The target was a BrnT family toxin from an Acidobacteriota bacterium, possibly a single domain of the protein.

Target sequence: MFRWDESKREKVIAEHGVDFAGIEDVFDDPFGVYYDDFNHSGEEMRYAVIGKTARYGLVILIFSAQGEEIRFITARRAEKWMVKKYERQRKRY

Starting antibody Fv: VH: DVQLQESGPGLVKPSQSLSLTCSVTGYSITLFDRWNWIRQFPGNKLEWMGYIFLNFYTKYNPSLKNRVSITRDTSKNQFFLKLNSVTAEDTARYYCTRTYNQVVYWGQGTLVTVSA VL: DIVMTQSQKFMSTSVGDRVSITCKASQNVGTYFAWYQQKPGQSPKLLIYSASIRATGVPDRFTGSGSGTDFTLTINNMKSEDLADYFCQQTYGGLSTFGAGTKLELK

A model of the two together, with the target as the first chain:
Amino acid sequence: MFRWDESKREKVIAEHGVDFAGIEDVFDDPFGVYYDDFNHSGEEMRYAVIGKTARYGLVILIFSAQGEEIRFITARRAEKWMVKKYERQRKRY
Amino acid sequence: DVQLQESGPGLVKPSQSLSLTCSVTGYSITLFDRWNWIRQFPGNKLEWMGYIFLNFYTKYNPSLKNRVSITRDTSKNQFFLKLNSVTAEDTARYYCTRTYNQVVYWGQGTLVTVSA
Amino acid sequence: DIVMTQSQKFMSTSVGDRVSITCKASQNVGTYFAWYQQKPGQSPKLLIYSASIRATGVPDRFTGSGSGTDFTLTINNMKSEDLADYFCQQTYGGLSTFGAGTKLELK
């Protein structure tokens, strides 16, 4: 199940131009790059994915996973260094 | 390192359900692995059946309609295939695979025959 | 559904030859495309992913090319251990389909 706070969704749209409801397909990208979020709290494990979406191209999504739920925390279009990281990981294997 | 082993009945009667288990050893299952089922028919044609990802996120081959389900049990380091309403056309060698960053590990495959 | 067509079911070749195996997608799949090798009695083995990137341990005589709808696997200086079935696969949009395979045989 994908979930998010609606007020946070509105802030992310306003600040980054990315709608959580339009990026669930990031998990369909076989080349998505996953890692632990650098600034997680000690009580909730946060993750990041850099991956392709149909609507926005390459994005970064910060999310948490608990059981069978994925909670979207924030998202934005990938910056140039993230694009390089995505392309480097694609070519490593 | 990682080893995948398929298990289940080798013979299934038409109209019944096919159930297979993939046991994973030498590796702890992570959230970011995609765990697939792929089958190979007589004549060597390959068909991707689906995967499970993030413990719950599934994608299935639309050609299988709603006959297929893939589930996982992390406490046993296993994942499962169920294929309902089988016919002789479902006779194939069934593989489980692990995909992570384009690295693909294949099981050895198990032959399943659907026959009366 | 994206149909992957390998028009050559069988190819006869000789050691040392340059061999090209083709695969056509029914829709544009960009570079979400892979090649697999399968020898008798073995599971398939990933050769090429992202259309052109060799998997770890794959000899450089294997090269993949193409994007969109038309893809080619080329084997330069063919060796006897390269006799196998070769399958293409598309991975666009989180779904996957395979070509029917091309069997490479000695003359």
């Amino acid at each position: 199940m994908f979930r998010w706070d609606e007020s946070k969704r509105e802030k992310v749209i306003a600040e980054h131009g990315v709608d959580f409801a339009g990026i669930e397909d990031v998990f369909d990208d076989p080349f998505g790059v996953y890692y632990d979020d650098f600034n997680h709290s000690g009580e909730e494990m946060r993750y990041a994915v850099i991956g392709k979406t149909a609507r926005y191209g390459l994005v970064i999504l910060i999310f948490s996973a608990q059981g069978e739920e994925i909670r979207f925390i924030t998202a934005r279009r990938a910056e140039k260094w993230m694009v390089k990281k995505y392309e480097r990981q694609r070519k490593r294997y | 390192d990682v080893q995948l082993q398929e298990s289940g009945p080798g013979l299934v009667k038409p109209s019944q359900s096919l159930s297979l288990t993939c046991s994973v050893t030498g590796y702890s299952i992570t959230l970011f692995d995609r765990w697939n089922w792929i089958r190979q028919f007589p004549g060597n044609k390959l068909e991707w059946m689906g995967y499970i990802f993030l413990n719950f996120y599934t994608k299935y081959n639309p050609s299988l309609k709603n006959r297929v389900s893939i589930t996982r049990d992390t406490s046993k380091n296993q994942f499962f295939l169920k294929l309902n309403s089988v016919t002789a056309e479902d006779t194939a060698r069934y593989y489980c695979t692990r995909t992570y960053n384009q690295v693909v590990y294949w099981g050895q495959g198990t032959l399943v025959t659907v026959s009366a | 559904d994206i149909v992957m067509t390998q028009s050559q079911k069988f190819m006869s070749t000789s050691v040392g030859d340059r061999v090209s195996i083709t695969c056509k997608a029914s829709q544009n799949v960009g570079t979400y495309f892979a090649w697999y090798q399968q020898k008798p009695g073995q599971s398939p083995k990933l050769l090429i992913y992202s259309a052109s990137i060799r998997a770890t341990g794959v000899p450089d005589r294997f090269t993949g090319s193409g994007s969109g709808t038309d893809f080619t696997l080329t084997i330069n200086n063919m060796k006897s251990e390269d006799l196998a079935d070769y399958f293409c696969q598309q991975t666009y949009g989180g779904l996957s389909t395979f070509g029917a395979g091309t069997k490479l045989e000695l003359k």

The site took in the target's helical Phe27 and Asp28, the loop bearing Pro30 and Phe31, strand residues including Tyr34, Tyr47, Phe63 and Ile70, and the basic C-terminal tail. Antibody residues are numbered sequentially along each chain. All structures and binding effects described here were computed, not measured. Each mutant was made from, and compared with, the incumbent, the leading design at the time.

## Mutant 1

Replacing heavy-chain phenylalanine 56 with glycine and light-chain threonine 31 with glutamate was predicted to be damaging. The CDR-H2 ring had covered target Met1, Phe2, Glu68, Glu69 and Ile70, whereas glycine held no lasting contact. In CDR-L1, a hydrogen bond to target Arg90 became a salt bridge. The lost ring was a plausible cause, though the replacements were not separated.

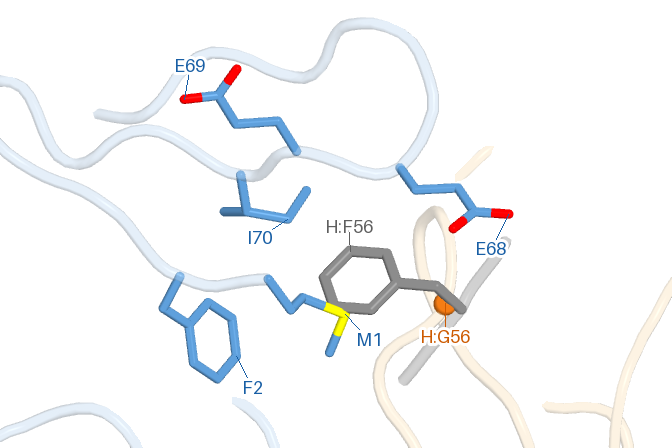
Heavy-chain phenylalanine 56 to glycine near target Met1, Phe2 and Ile70, with the old side chain gray, the new orange and target residues blue. Each close-up shows one of several predicted models, with close polar atoms joined by dashes; only those that persist from model to model count as bonds in the text.

## Mutant 2

Heavy-chain leucine 31 to threonine, paired with heavy-chain phenylalanine 56 to glycine, underperformed badly in silico. The complex could not be modelled reliably. Leu31 in CDR-H1 had rested against target Tyr47, so stripping nonpolar surface from two loops may have left too little to anchor the antibody.

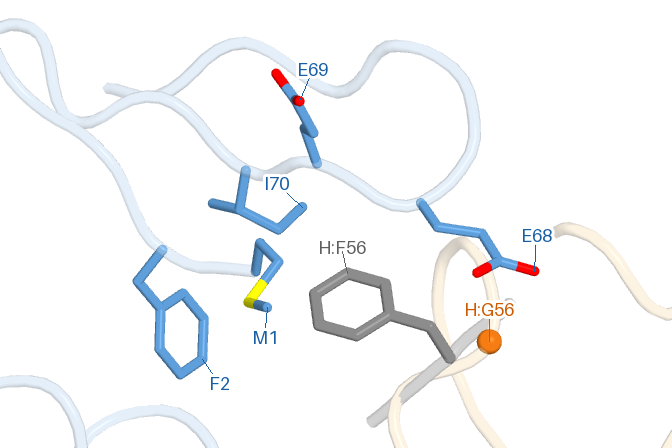
Heavy-chain phenylalanine 56 to glycine, overlaid on the earlier pose beside target Met1, Phe2 and Ile70.

## Mutant 3

Heavy-chain arginine 34 to threonine with heavy-chain asparagine 101 to methionine was predicted to be severely damaging. Arg34 in CDR-H1 had hydrogen-bonded to the backbone of target Phe27, and Asn101 in CDR-H3 had lain against target Tyr93. No dependable binding geometry emerged, and either replacement could have been responsible.

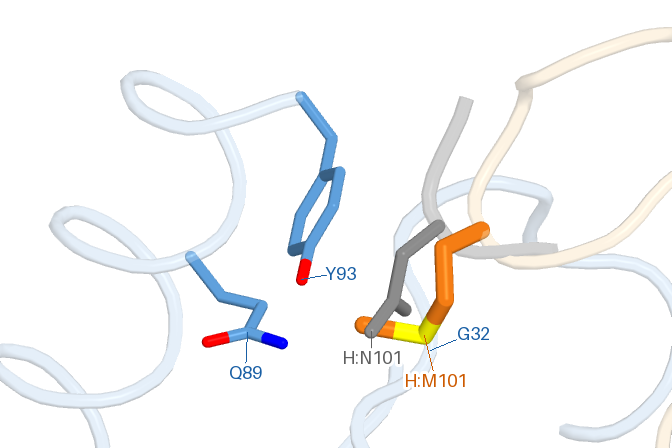
Heavy-chain asparagine 101 to methionine near target Gly32, Gln89 and Tyr93.

## Mutant 4

Heavy-chain leucine 54 to phenylalanine fell far below the incumbent in silico. This CDR-H2 leucine had sat against target Phe27 and Ile70. A ring preserved the nonpolar character, yet the mutant's placement was uncertain, leaving no contacts to explain the drop in this background.

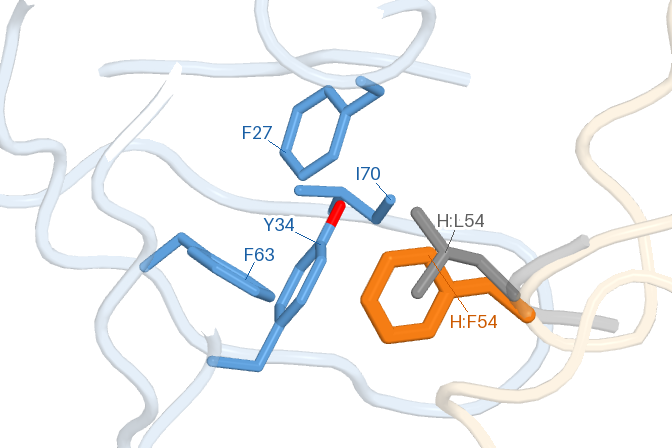
Heavy-chain leucine 54 to phenylalanine among target Phe27, Tyr34, Phe63 and Ile70.

## Mutant 5

Heavy-chain leucine 54 to histidine also underperformed by a wide margin in silico, again without a trustworthy model. A polar imidazole may have been a poor partner for the greasy side chains of target Phe27 and Ile70.

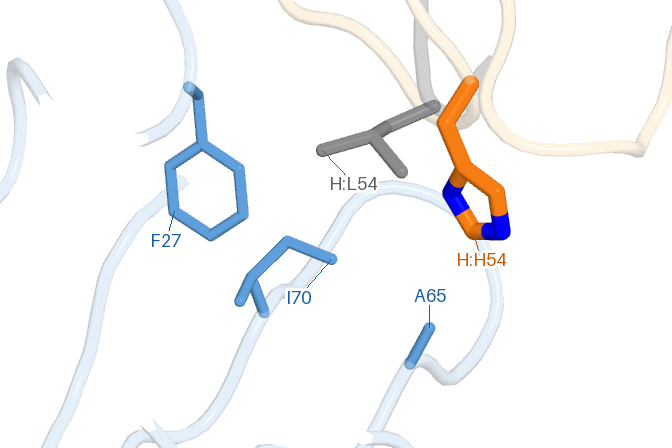
Heavy-chain leucine 54 to histidine, overlaid on the earlier pose beside target Phe27, Ala65 and Ile70.

## Mutant 6

Light-chain threonine 91 to valine outperformed the starting design in silico and became the incumbent. The CDR-L3 threonine had only grazed target Pro30, while valine settled against it. Trading a hydroxyl for a methyl probably suited the nonpolar proline ring, even though light-chain Tyr49 lost its packing with target Tyr93.

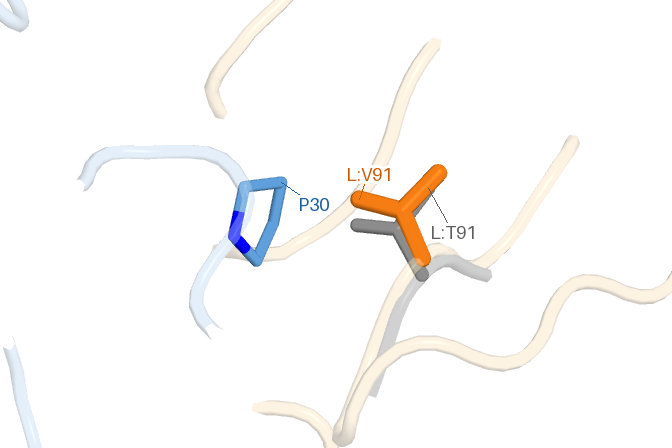
Light-chain threonine 91 to valine beside target Pro30.

## Mutant 7

The prediction for heavy-chain arginine 34 to serine was heavily damaging. Arginine had hydrogen-bonded to the backbone of target Phe27 and Asp29, and serine kept no stable contact. Bonds from heavy-chain Asn101 to target Gln89 and light-chain Gly94 to target Asp28 also disappeared. Together with mutant 3, this suggested that a short side chain could not reach the backbone carbonyls.

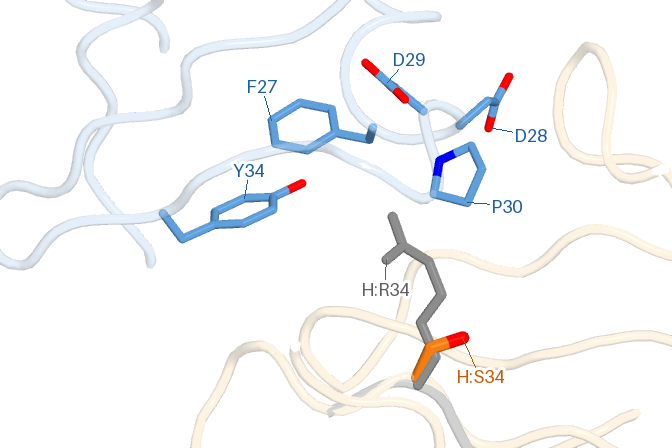
Heavy-chain arginine 34 to serine near target Phe27, Asp28, Asp29 and Pro30.

## Mutant 8

Heavy-chain leucine 31 to glycine underperformed in silico. Contact with target Tyr47 vanished, as did the hydrogen bond from heavy-chain Gln102 to the target's Pro30 backbone. Glycine offered the aromatic ring no side chain and may also have loosened CDR-H1.

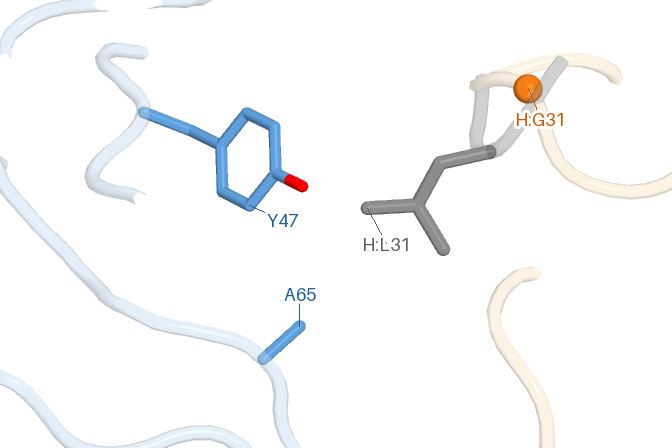
Heavy-chain leucine 31 to glycine near target Tyr47 and Ala65.

## Mutant 9

Light-chain glycine 94 to glutamine was predicted to be damaging. The CDR-L3 glycine had shared a backbone-to-backbone hydrogen bond with target Asp28. Glutamine still bonded to Asp28, but the main-chain pairing went, along with the bond from heavy-chain Gln102 to target Pro30. Glycine perhaps allowed a closer approach.

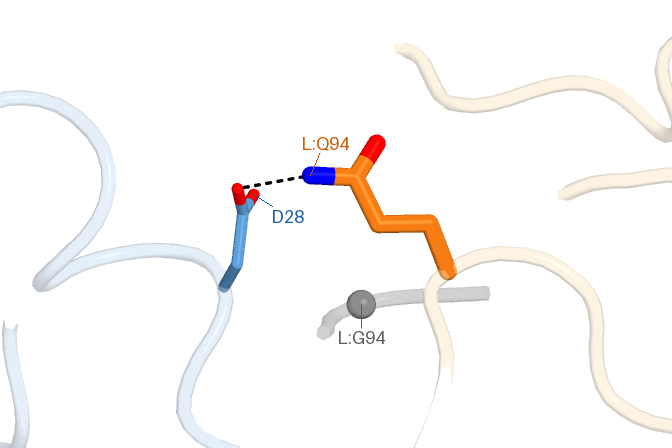
Light-chain glycine 94 to glutamine beside target Asp28.

## Mutant 10

Changing light-chain tyrosine 32 to isoleucine gave a mutant that trailed the incumbent in silico. Both residues touched target Pro30 and Phe31 from CDR-L1, but only tyrosine could hydrogen-bond to target Tyr86. Bonds from heavy-chain Asn101 and Gln102 and light-chain Thr31 were lost too, suggesting that tyrosine had steadied a wider polar network.

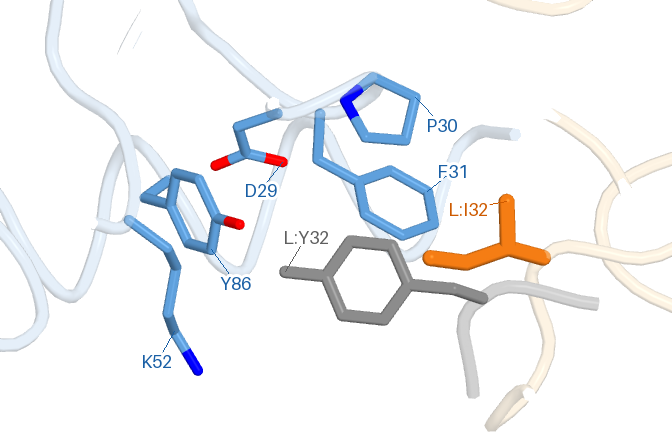
Light-chain tyrosine 32 to isoleucine near target Pro30, Phe31 and Tyr86.

## Mutant 11

Heavy-chain threonine 99 to isoleucine was predicted to be advantageous and was carried forward. The CDR-H3 threonine had made no persistent contact, whereas isoleucine reached target Pro30, and the antibody shifted on the target. Heavy-chain Arg34 now also leaned on Pro30, while heavy-chain Asn101 met target Val33 and bonded to the target's Tyr34 backbone.

The shift cost the hydrogen bonds from heavy-chain Asn101 to target Gln89, heavy-chain Gln102 to target Pro30, and light-chain Thr31 to target Arg90. Fuller burial of the proline and the new contacts presumably outweighed these losses.

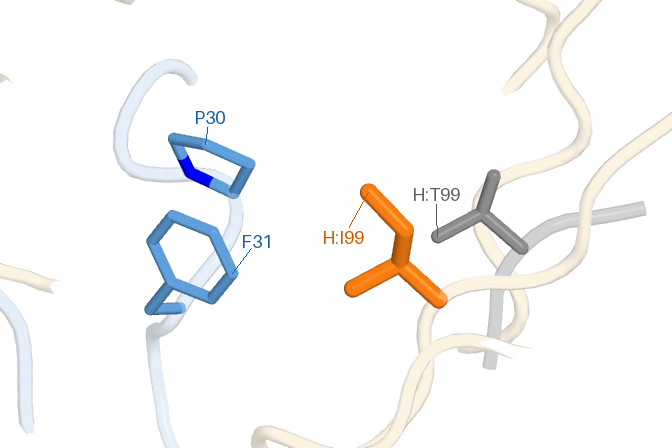
Heavy-chain threonine 99 to isoleucine beside target Pro30 and Phe31.

## Mutant 12

Heavy-chain phenylalanine 32 to arginine underperformed sharply in silico. The CDR-H1 ring had nestled among target Tyr34, Tyr47 and Phe63. Arginine retained only Tyr34 and added a salt bridge to target Asp36, while light-chain Thr31 and Ser50 lost their bonds to target Lys52. An ion pair was apparently a poor exchange for filling the aromatic cluster.

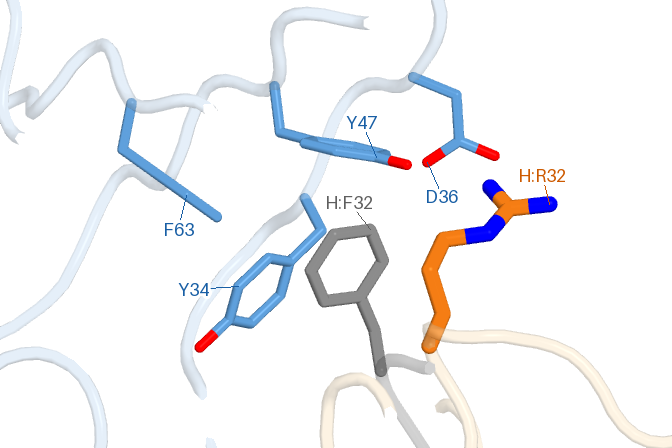
Heavy-chain phenylalanine 32 to arginine among target Tyr34, Asp36, Tyr47 and Phe63.

## Mutant 13

Light-chain phenylalanine 33 to valine, combined with light-chain threonine 56 to tryptophan, outperformed the incumbent in silico and took its place. Position 33 in CDR-L1 had no regular target contact before or after. In CDR-L2, tryptophan lay against target Arg90 and Lys91, which threonine had not engaged. An indole suits such long, cationic side chains, but an indirect contribution from valine could not be excluded.

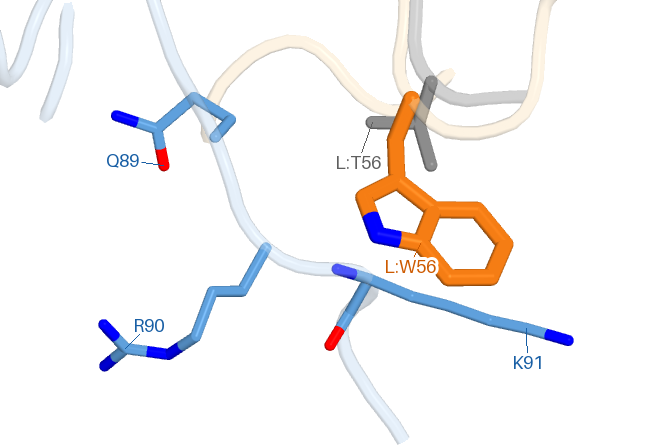
Light-chain threonine 56 to tryptophan near target Gln89, Arg90 and Lys91.

## Mutant 14

Heavy-chain leucine 54 to phenylalanine, made on this later incumbent, was predicted to be tolerated, with no clear gain, and was not retained. The ring kept target Phe27 and Ile70 and added target Phe63, while heavy-chain Leu31 regained target Tyr47. The contrast with mutant 4 suggested that tolerance here depended on the surrounding interface.

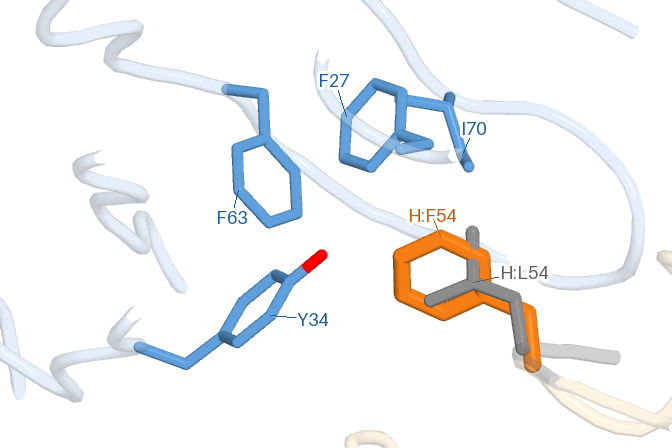
Heavy-chain leucine 54 to phenylalanine among target Phe27, Tyr34, Phe63 and Ile70.

## Mutant 15

Heavy-chain lysine 59 to arginine with light-chain threonine 31 to glutamate underperformed in silico. Arginine preserved the CDR-H2 salt bridge to target Asp28, and glutamate exchanged threonine's hydrogen bonds to target Lys52 for a salt bridge. Light-chain Trp56 let go of target Lys91, although heavy-chain Leu31 and Asn101 gained contacts with target Tyr47 and Arg88, respectively. The contacts did not single out either replacement.

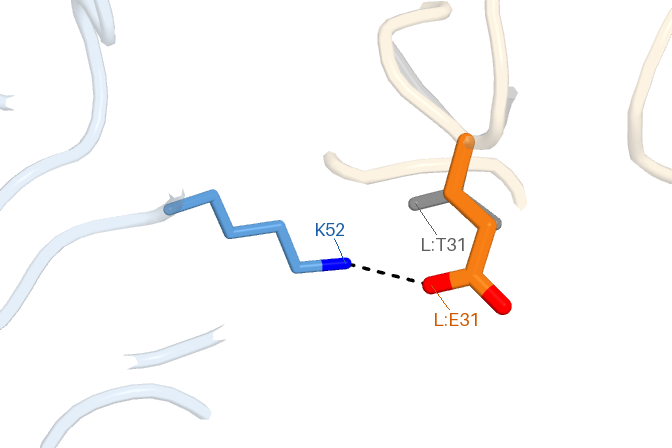
Light-chain threonine 31 to glutamate beside target Lys52.

## Mutant 16

Light-chain glycine 93 to lysine performed on a par with the incumbent in silico and was not adopted. Both residues merely brushed target Asp28 from CDR-L3. The added positive charge formed no salt bridge, which probably explained its lack of effect.

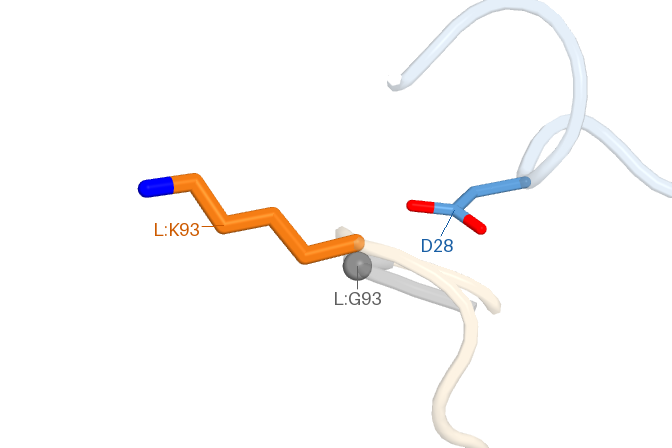
Light-chain glycine 93 to lysine near target Asp28.

## The final design

Mutant 13 was the best overall and far outperformed the starting antibody in silico, with a confidently modelled interface. It carried heavy-chain threonine 99 to isoleucine and three light-chain replacements: phenylalanine 33 to valine, threonine 56 to tryptophan and threonine 91 to valine.

Final sequence: VH: DVQLQESGPGLVKPSQSLSLTCSVTGYSITLFDRWNWIRQFPGNKLEWMGYIFLNFYTKYNPSLKNRVSITRDTSKNQFFLKLNSVTAEDTARYYCTRIYNQVVYWGQGTLVTVSA VL: DIVMTQSQKFMSTSVGDRVSITCKASQNVGTYVAWYQQKPGQSPKLLIYSASIRAWGVPDRFTGSGSGTDFTLTINNMKSEDLADYFCQQVYGGLSTFGAGTKLELK

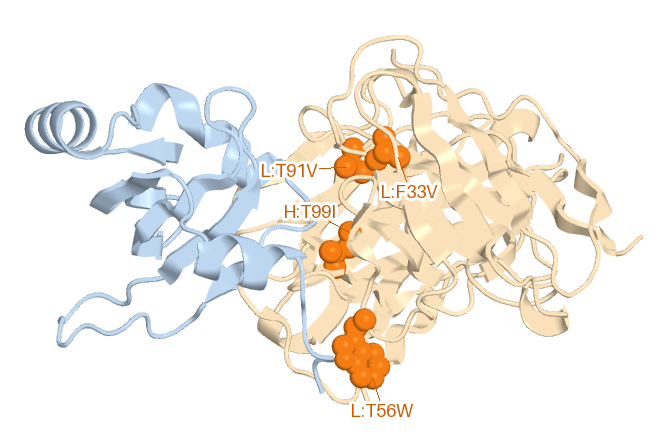
The final complex, with the target pale blue, the antibody pale orange and side chains that differ from the start as orange spheres.

## What the target wanted

The predictions favored nonpolar cover for the target's Pro30–Phe31 loop, supplied by heavy-chain Ile99 and light-chain Val91. They also favored an aromatic ring at heavy-chain 32 among target Tyr34, Tyr47 and Phe63, and a hydrophobic CDR-H2, with Phe53, Leu54, Phe56 and Tyr57 spread over the surface around target Phe27 and Ile70. Leucine was the safest choice at heavy-chain 54.

The favored polar anchors were heavy-chain Arg34, long enough to reach the target backbone, and heavy-chain Lys59 opposite target Asp28. Light-chain Thr31 and Ser50 bonded to target Lys52. Light-chain Trp56 suited the basic tail, although it was tested only together with light-chain Val33.

The predictions argued against shortening heavy-chain 31, 34 or 56 and against histidine at heavy-chain 54. Before the pose shifted, they also disfavored replacing light-chain Tyr32 or Gly94. Added charge was best avoided, particularly in the aromatic cluster, since no mutant that introduced a new salt bridge improved predicted binding.